Recognition of GroES by a helical minibinder

A leucine near the C-terminus of the co-chaperonin GroES, the target here, lies where the second and third helices of an 82-residue minibinder meet its surface. All structures and outcomes described below come from computation, and none from experiment.

Target sequence: MNIKPLGDRVVIKRVEAEETTKSGIVLPGSAKEQPQLAEVMAVGPGGVIEGKEVVMEVKVGDKVIFSKYAGTEVKFDGVEYTILKQSDILAVVE

Starting binder: DEIYRLYYRILRLIRRKGYSTRLFRRNFRYQQEYNYDRAKREVEEEEEEEEEDEEERERRIRRRRRRYVYEWLREAYETLSQ

Predicted complex (target, then binder):
């Protein structure tokens, strides 16, 4: 992946539940799947953004929950990513 | 206050899911500051009635900021409550 976000932006990739299971079996009650779950692929440098100091707290490899109303979808090499501001990331999942 | 009531409701939801609230708390502070500056720029770009004093202008700015922050909180709540 060769997308380098600027400022306070973060590149994420949504986690696909059915495509990622080892067995190919979706557990009963797939409602436990969280469609706003993503992995951080790239993190912007932060800095002074519109007069405000922004410190980037998320890191590449983090699993995060993000606002479903946020971000811009982009496609690169057939893979869909989302670029959004760190302020639209709701939580880091350990 | 509707904003803080929703904010604390979201914090409880994050805690119930077992996540840290630290990032959301920092983002809330950022959103209040960011949307104040945004609202101020927007109000300054609008035509002003000559009779509007600074207190009325400040109230208009704060009301707009409050609306933006509330919408941000509502979107967060909808996402987390699924």
């Amino acid at each position: 992946m060769n997308i380098k976000p600027l400022g306070d932006r973060v590149v994420i990739k949504r986690v696909e539940a059915e495509e990622t299971t080892k067995s190919g079996i979706v557990l009963p009650g797939s409602a436990k799947e969280q469609p706003q779950l993503a992995e951080v692929m790239a993190v912007g440098p932060g800095g002074v953004i519109e007069g405000k100091e922004v410190v980037m707290e998320v890191k590449v490899g983090d699993k995060v929950i993000f606002s479903k109303y946020a971000g811009t979808e982009v496609k690169f090499d057939g893979v869909e990513y989302t670029i959004l501001k760190q302020s639209d990331i709701l939580a880091v999942v350990e | 206050d509707e904003i803080y009531r929703l904010y604390y409701r979201i914090l409880r939801l994050i805690r119930r899911k077992g996540y840290s609230t630290r990032l959301f708390r920092r983002n809330f502070r950022y959103q209040q500051e960011y949307n104040y500056d945004r609202a101020k720029r927007e109000v300054e770009e609008e035509e002003e009635e000559e009779e509007e004093d600074e207190e009325e202008r400040e109230r208009r700015i704060r009301r707009r900021r409050r609306r933006y922050v509330y919408e941000w909180l509502r979107e967060a709540y909808e996402t987390l409550s699924q």

That leucine, target L90, sits in a strand and is covered by binder F24, A76, T79 and L80. Binder helix 2 also hydrogen-bonds along target residues 86–89 and forms salt bridges with target K52 and E57, while helix 3 meets the target's S67–Y69 loop. Each step makes mutations in the binder and is compared with the baseline, the best design so far. Only an improvement is carried forward.

1. The Q31N/R57L variant's predicted grip on the target is no tighter or looser than before. Shortening the amide at position 31 in helix 2 loses a hydrogen bond to target S87, while position 57 in helix 3 stays out of the interface. New contacts elsewhere, including a salt bridge from binder R41 to target E50, may compensate.

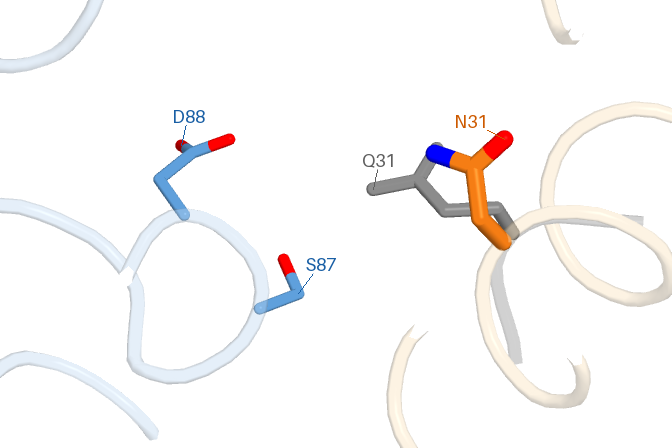
Q31N is shown with the old side chain in gray, the new one in orange, and target S87 and D88 in blue. Each close-up shows one of several predicted models, with close polar atoms joined by dashes; the description keeps to bonds found in a majority of the models.

2. As a result of I14L/R26K, predicted affinity increases. In helix 2, lysine keeps arginine's salt bridge to target E57, lies against that residue and adds a hydrogen bond to the target's V55 backbone. Position 14 in helix 1 remains marginal to the interface, so lysine is the likelier contributor, although neither mutation is isolated. Both enter the baseline.

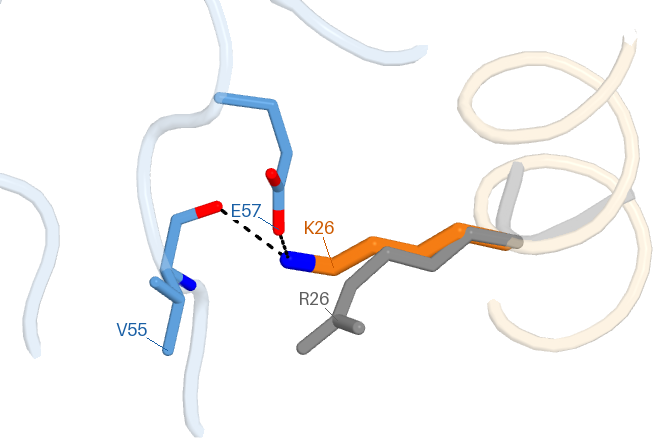
R26K is shown with target V55 and E57.

3. Here is what K26R/E33Q does to this binder: it lowers computed affinity. Arginine still pairs with target E57 but loses the bond to the target's V55 backbone, perhaps because its broad guanidinium group fits less well. Farther along helix 2, glutamine still touches target K52 but offers no opposite charge. Either change could matter.

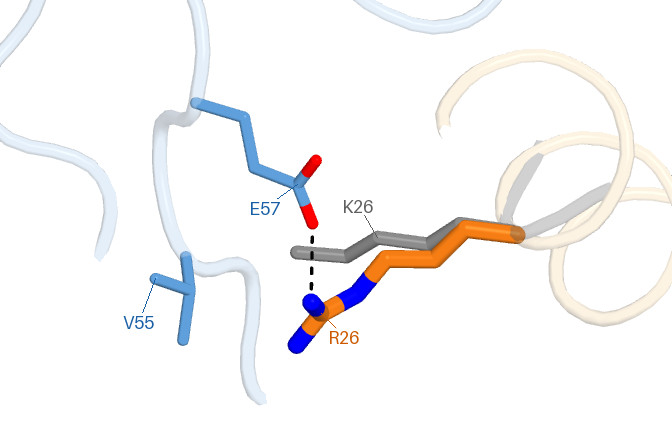
K26R appears beside target V55 and E57.

4. The K26Y/E78F/T79Y/L80F variant's modelled grip is far looser than before. Binder Y26 cannot form the salt bridge to target E57. In helix 3, F78 loses the hydrogen bond to target Y69, and Y79 trades a bond to the target's K68 backbone for one to its S67. Binder F80 still covers target L90, but the added aromatic bulk apparently does not repay the polar losses.

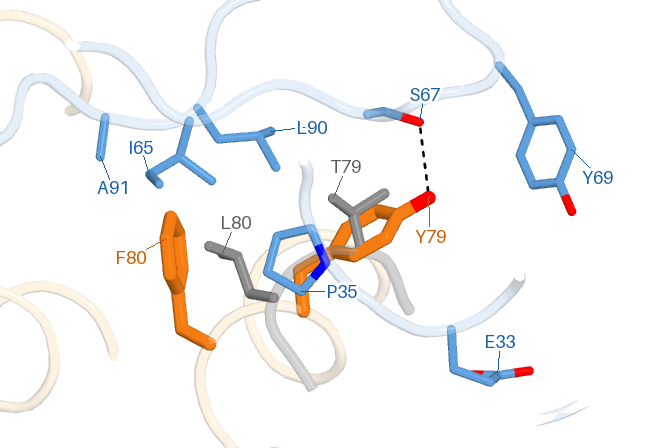
T79Y/L80F is shown among target residues including P35, S67, L90 and A91.

5. As a result of R22N/T79D, predicted affinity falls steeply. Position 22 in helix 2 gives up its salt bridge to target E57. Binder D79 bonds to target S67 but leaves target Q36, L90 and the K68 backbone. A carboxylate plausibly suits this partly nonpolar spot less well than threonine's methyl and hydroxyl groups.

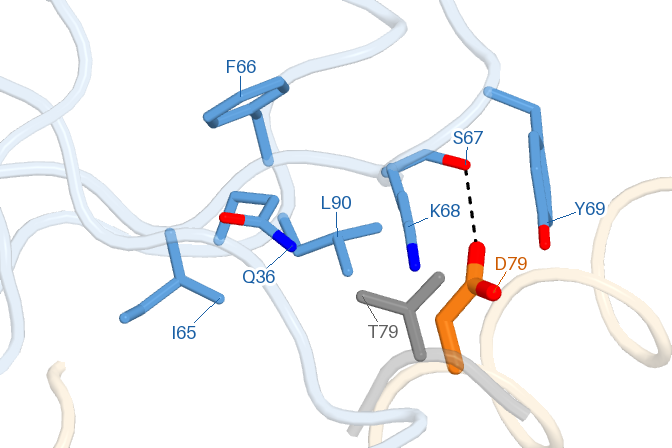
T79D is shown with target residues including Q36, S67, K68 and L90.

6. Here is what L14W/L23N/Y34R/E75F does: it greatly lowers expected affinity. In the baseline, binder L23 rests against target E57, Q86 and I89, binder E75 meets target Y69, and positions 14 and 34 are peripheral. The variant cannot be placed reliably on the target, so its contacts cannot explain the loss.

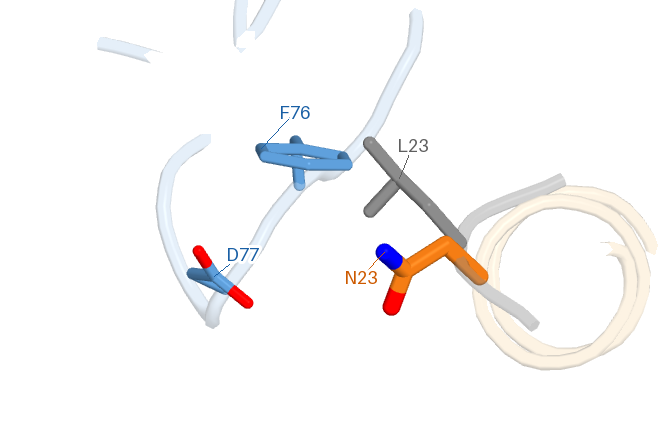
L23N is shown near target F76 and D77, with the old binder superimposed on the new pose.

7. The L23W/Y34N/D37N variant's predicted grip is looser than before. Tryptophan extends helix 2's reach to target V58, L90 and V92, and both asparagines meet target E50. However, the salt bridges from position 37 to target K52 and from binder R22 to target E57 disappear, as does binder K26's backbone bond. The large ring may displace its neighbours.

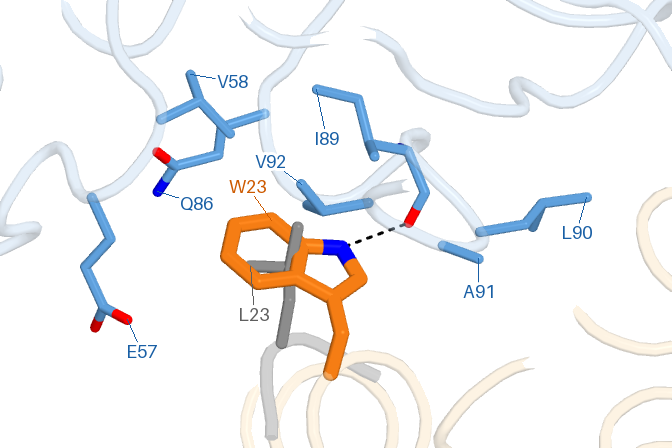
L23W appears among target residues including E57, V58, I89 and V92.

8. With R22N/Y30W, computed affinity holds. Tryptophan in helix 2 exchanges a hydrogen bond to target K85 for contact with target V54, and position 22 again loses target E57. That salt bridge seems dispensable here, which points toward T79D as the main liability in step 5.

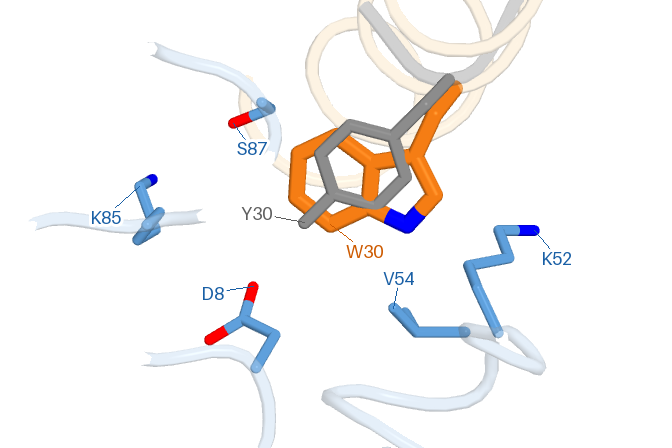
Y30W is shown with target D8, K52, V54, K85 and S87.

9. Here is what K26R/E33Q/L80I does: it sharply lowers predicted affinity. As in step 3, the bond to the target's V55 backbone and the charge beside target K52 are lost. The deeper fall implicates L80I, the only additional mutation. Isoleucine still touches target L90, so that contact offers no explanation, though β-branching may suit the helix poorly.

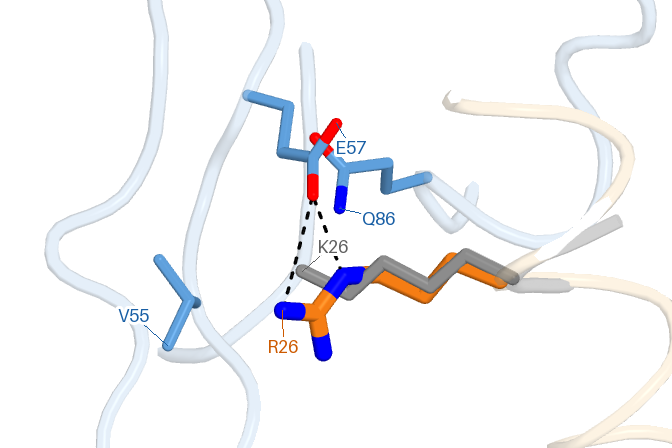
K26R is shown with target V55, E57 and Q86.

10. The E33S/E50G/E75R variant's modelled grip is tighter than before. Binder S33 gains a hydrogen bond to target K52, and the binder's loop position 50 remains outside the interface. Binder E75 leans on target Y69, whereas arginine only grazes that loop. Removing negative charge may help near the target's acidic residues, but no single cause is established. All three mutations enter the baseline.

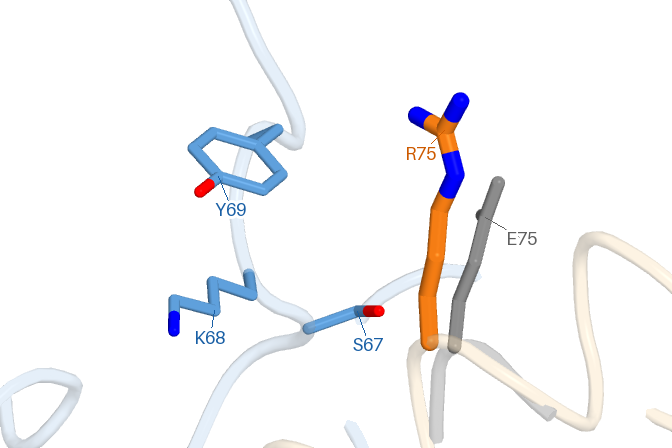
E75R appears beside target S67, K68 and Y69.

11. With Y19L/F24M/R57L, predicted affinity holds. Leucine in the loop before helix 2 takes over tyrosine's contact with target A91 and V93, methionine replaces phenylalanine against target L90, and position 57 remains uninvolved. These nonpolar surfaces appear not to require aromatic partners.

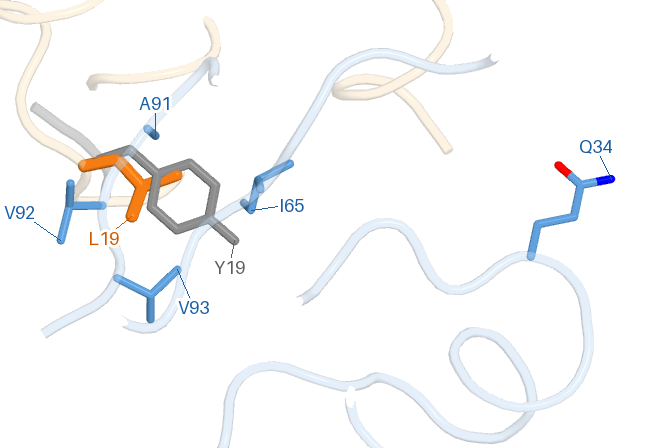
Y19L is shown with target Q34, I65, A91, V92 and V93.

12. Here is what F24M/I61A/E78D does: it leaves expected affinity about unchanged. Methionine again preserves contact with target L90. In helix 3, position 61 has no lasting partner on the target, and either acid at 78 only brushes target K68, so there is probably little to lose.

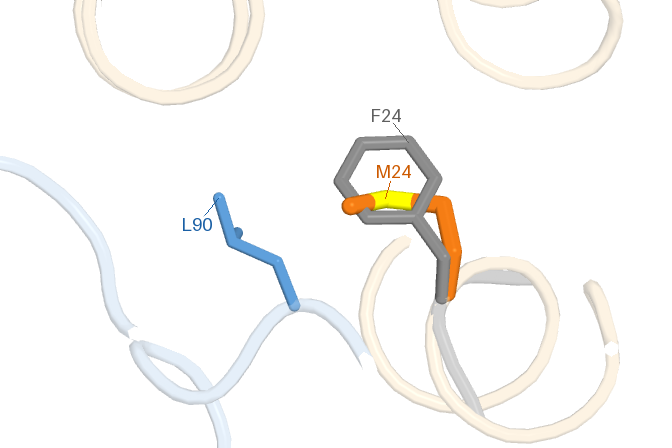
F24M appears beside target L90.

13. The Y19L/F24M/Y30F/D37A variant's predicted grip is much the same as before. Positions 19 and 24 keep their partners. Without a hydroxyl, binder F30 loses the bond to target K85, but it gains target I49. Alanine at 37 removes the salt bridge to target K52. Nonpolar gains may balance polar losses.

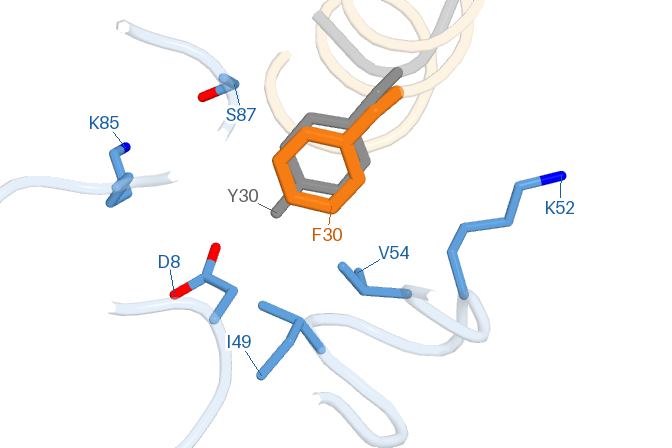
Y30F is shown with target residues including I49, V54, K85 and S87.

14. With Y19I/F24L, computed affinity holds. Isoleucine only skims target A91 and V93, where tyrosine makes fuller contact, while leucine maintains the contact with target L90. Both binder positions seem tolerant of different hydrophobic shapes.

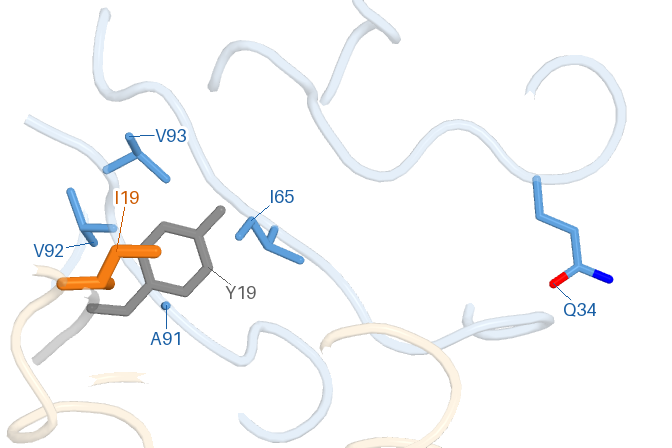
Y19I appears with target Q34, I65, A91, V92 and V93.

15. Here is what Y19L/S20R/Y30F/D37A does: it raises predicted affinity. Serine at loop position 20 has no stable partner, whereas arginine reaches target E94 to form a salt bridge. Binder L19 and F30 sit as in step 13, and A37 rests against target E50. That neutral step shares these three mutations, making S20R the likely source of the gain, although retaining F24 is another difference. All four enter the baseline.

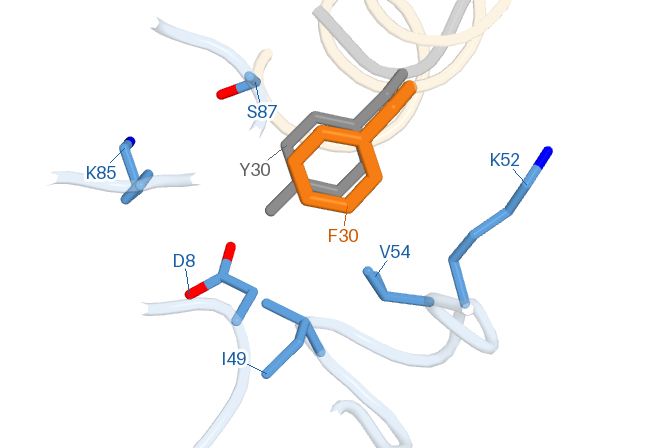
Y30F appears among target residues including I49, K52, V54 and S87.

16. The L23M/R41H/Q82R variant's modelled grip is far looser than before. Methionine touches target V58 in place of E57, and binder K26 loses its bond to the target's V55 backbone. Histidine at 41 in helix 2 forfeits the salt bridge to target E50, while terminal position 82 stays unengaged. Either helix 2 mutation could account for the decline, and the baseline stands.

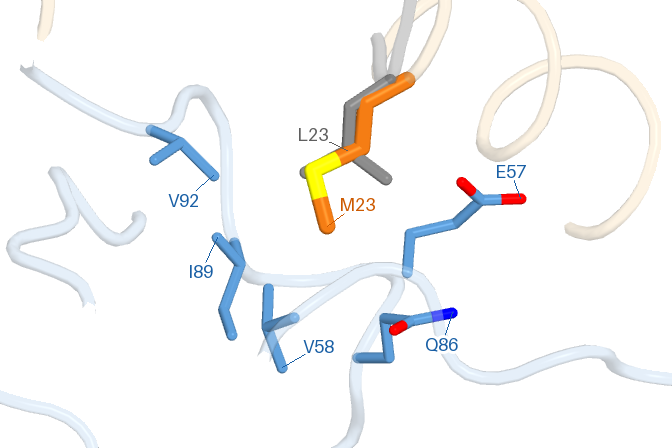
L23M is shown with target E57, V58, Q86, I89 and V92.

The best design comes from step 15 and carries I14L/Y19L/S20R/R26K/Y30F/E33S/D37A/E50G/E75R. Its interface is modelled with confidence, and it is predicted to bind far better than the starting binder.

Final binder: DEIYRLYYRILRLLRRKGLRTRLFRKNFRFQQSYNYARAKREVEEEEEEGEEDEEERERRIRRRRRRYVYEWLRRAYETLSQ

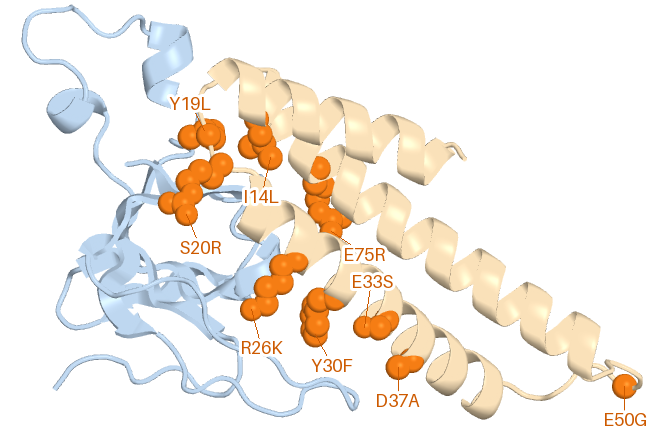
The final complex shows the target in pale blue and the binder in pale orange, with side chains that differ from the start as orange spheres.

The predictions favor a hydrophobic centre bordered by well-placed polar groups. Binder F24, A76, T79 and L80 cover target L90, with T79 also bonding to the target's K68 backbone. Binder L23 lies against target Q86 and I89, whose backbones engage the amide of binder N27. Around this centre, basic side chains meet the target's acids: binder R20 pairs with target E94, binder R41 with target E50, and binder K26 with target E57 while also reaching the target's V55 backbone.

Binder positions 19 and 24 accept several hydrophobic side chains and position 30 several aromatic ones, while the salt bridges from 22 and 37 appear optional. The models disfavor variants that replace L23, K26 or L80, put bulk or negative charge at 79, or remove R41. Those mutations all occur alongside others, so each warning is an inference rather than a rule for a single residue.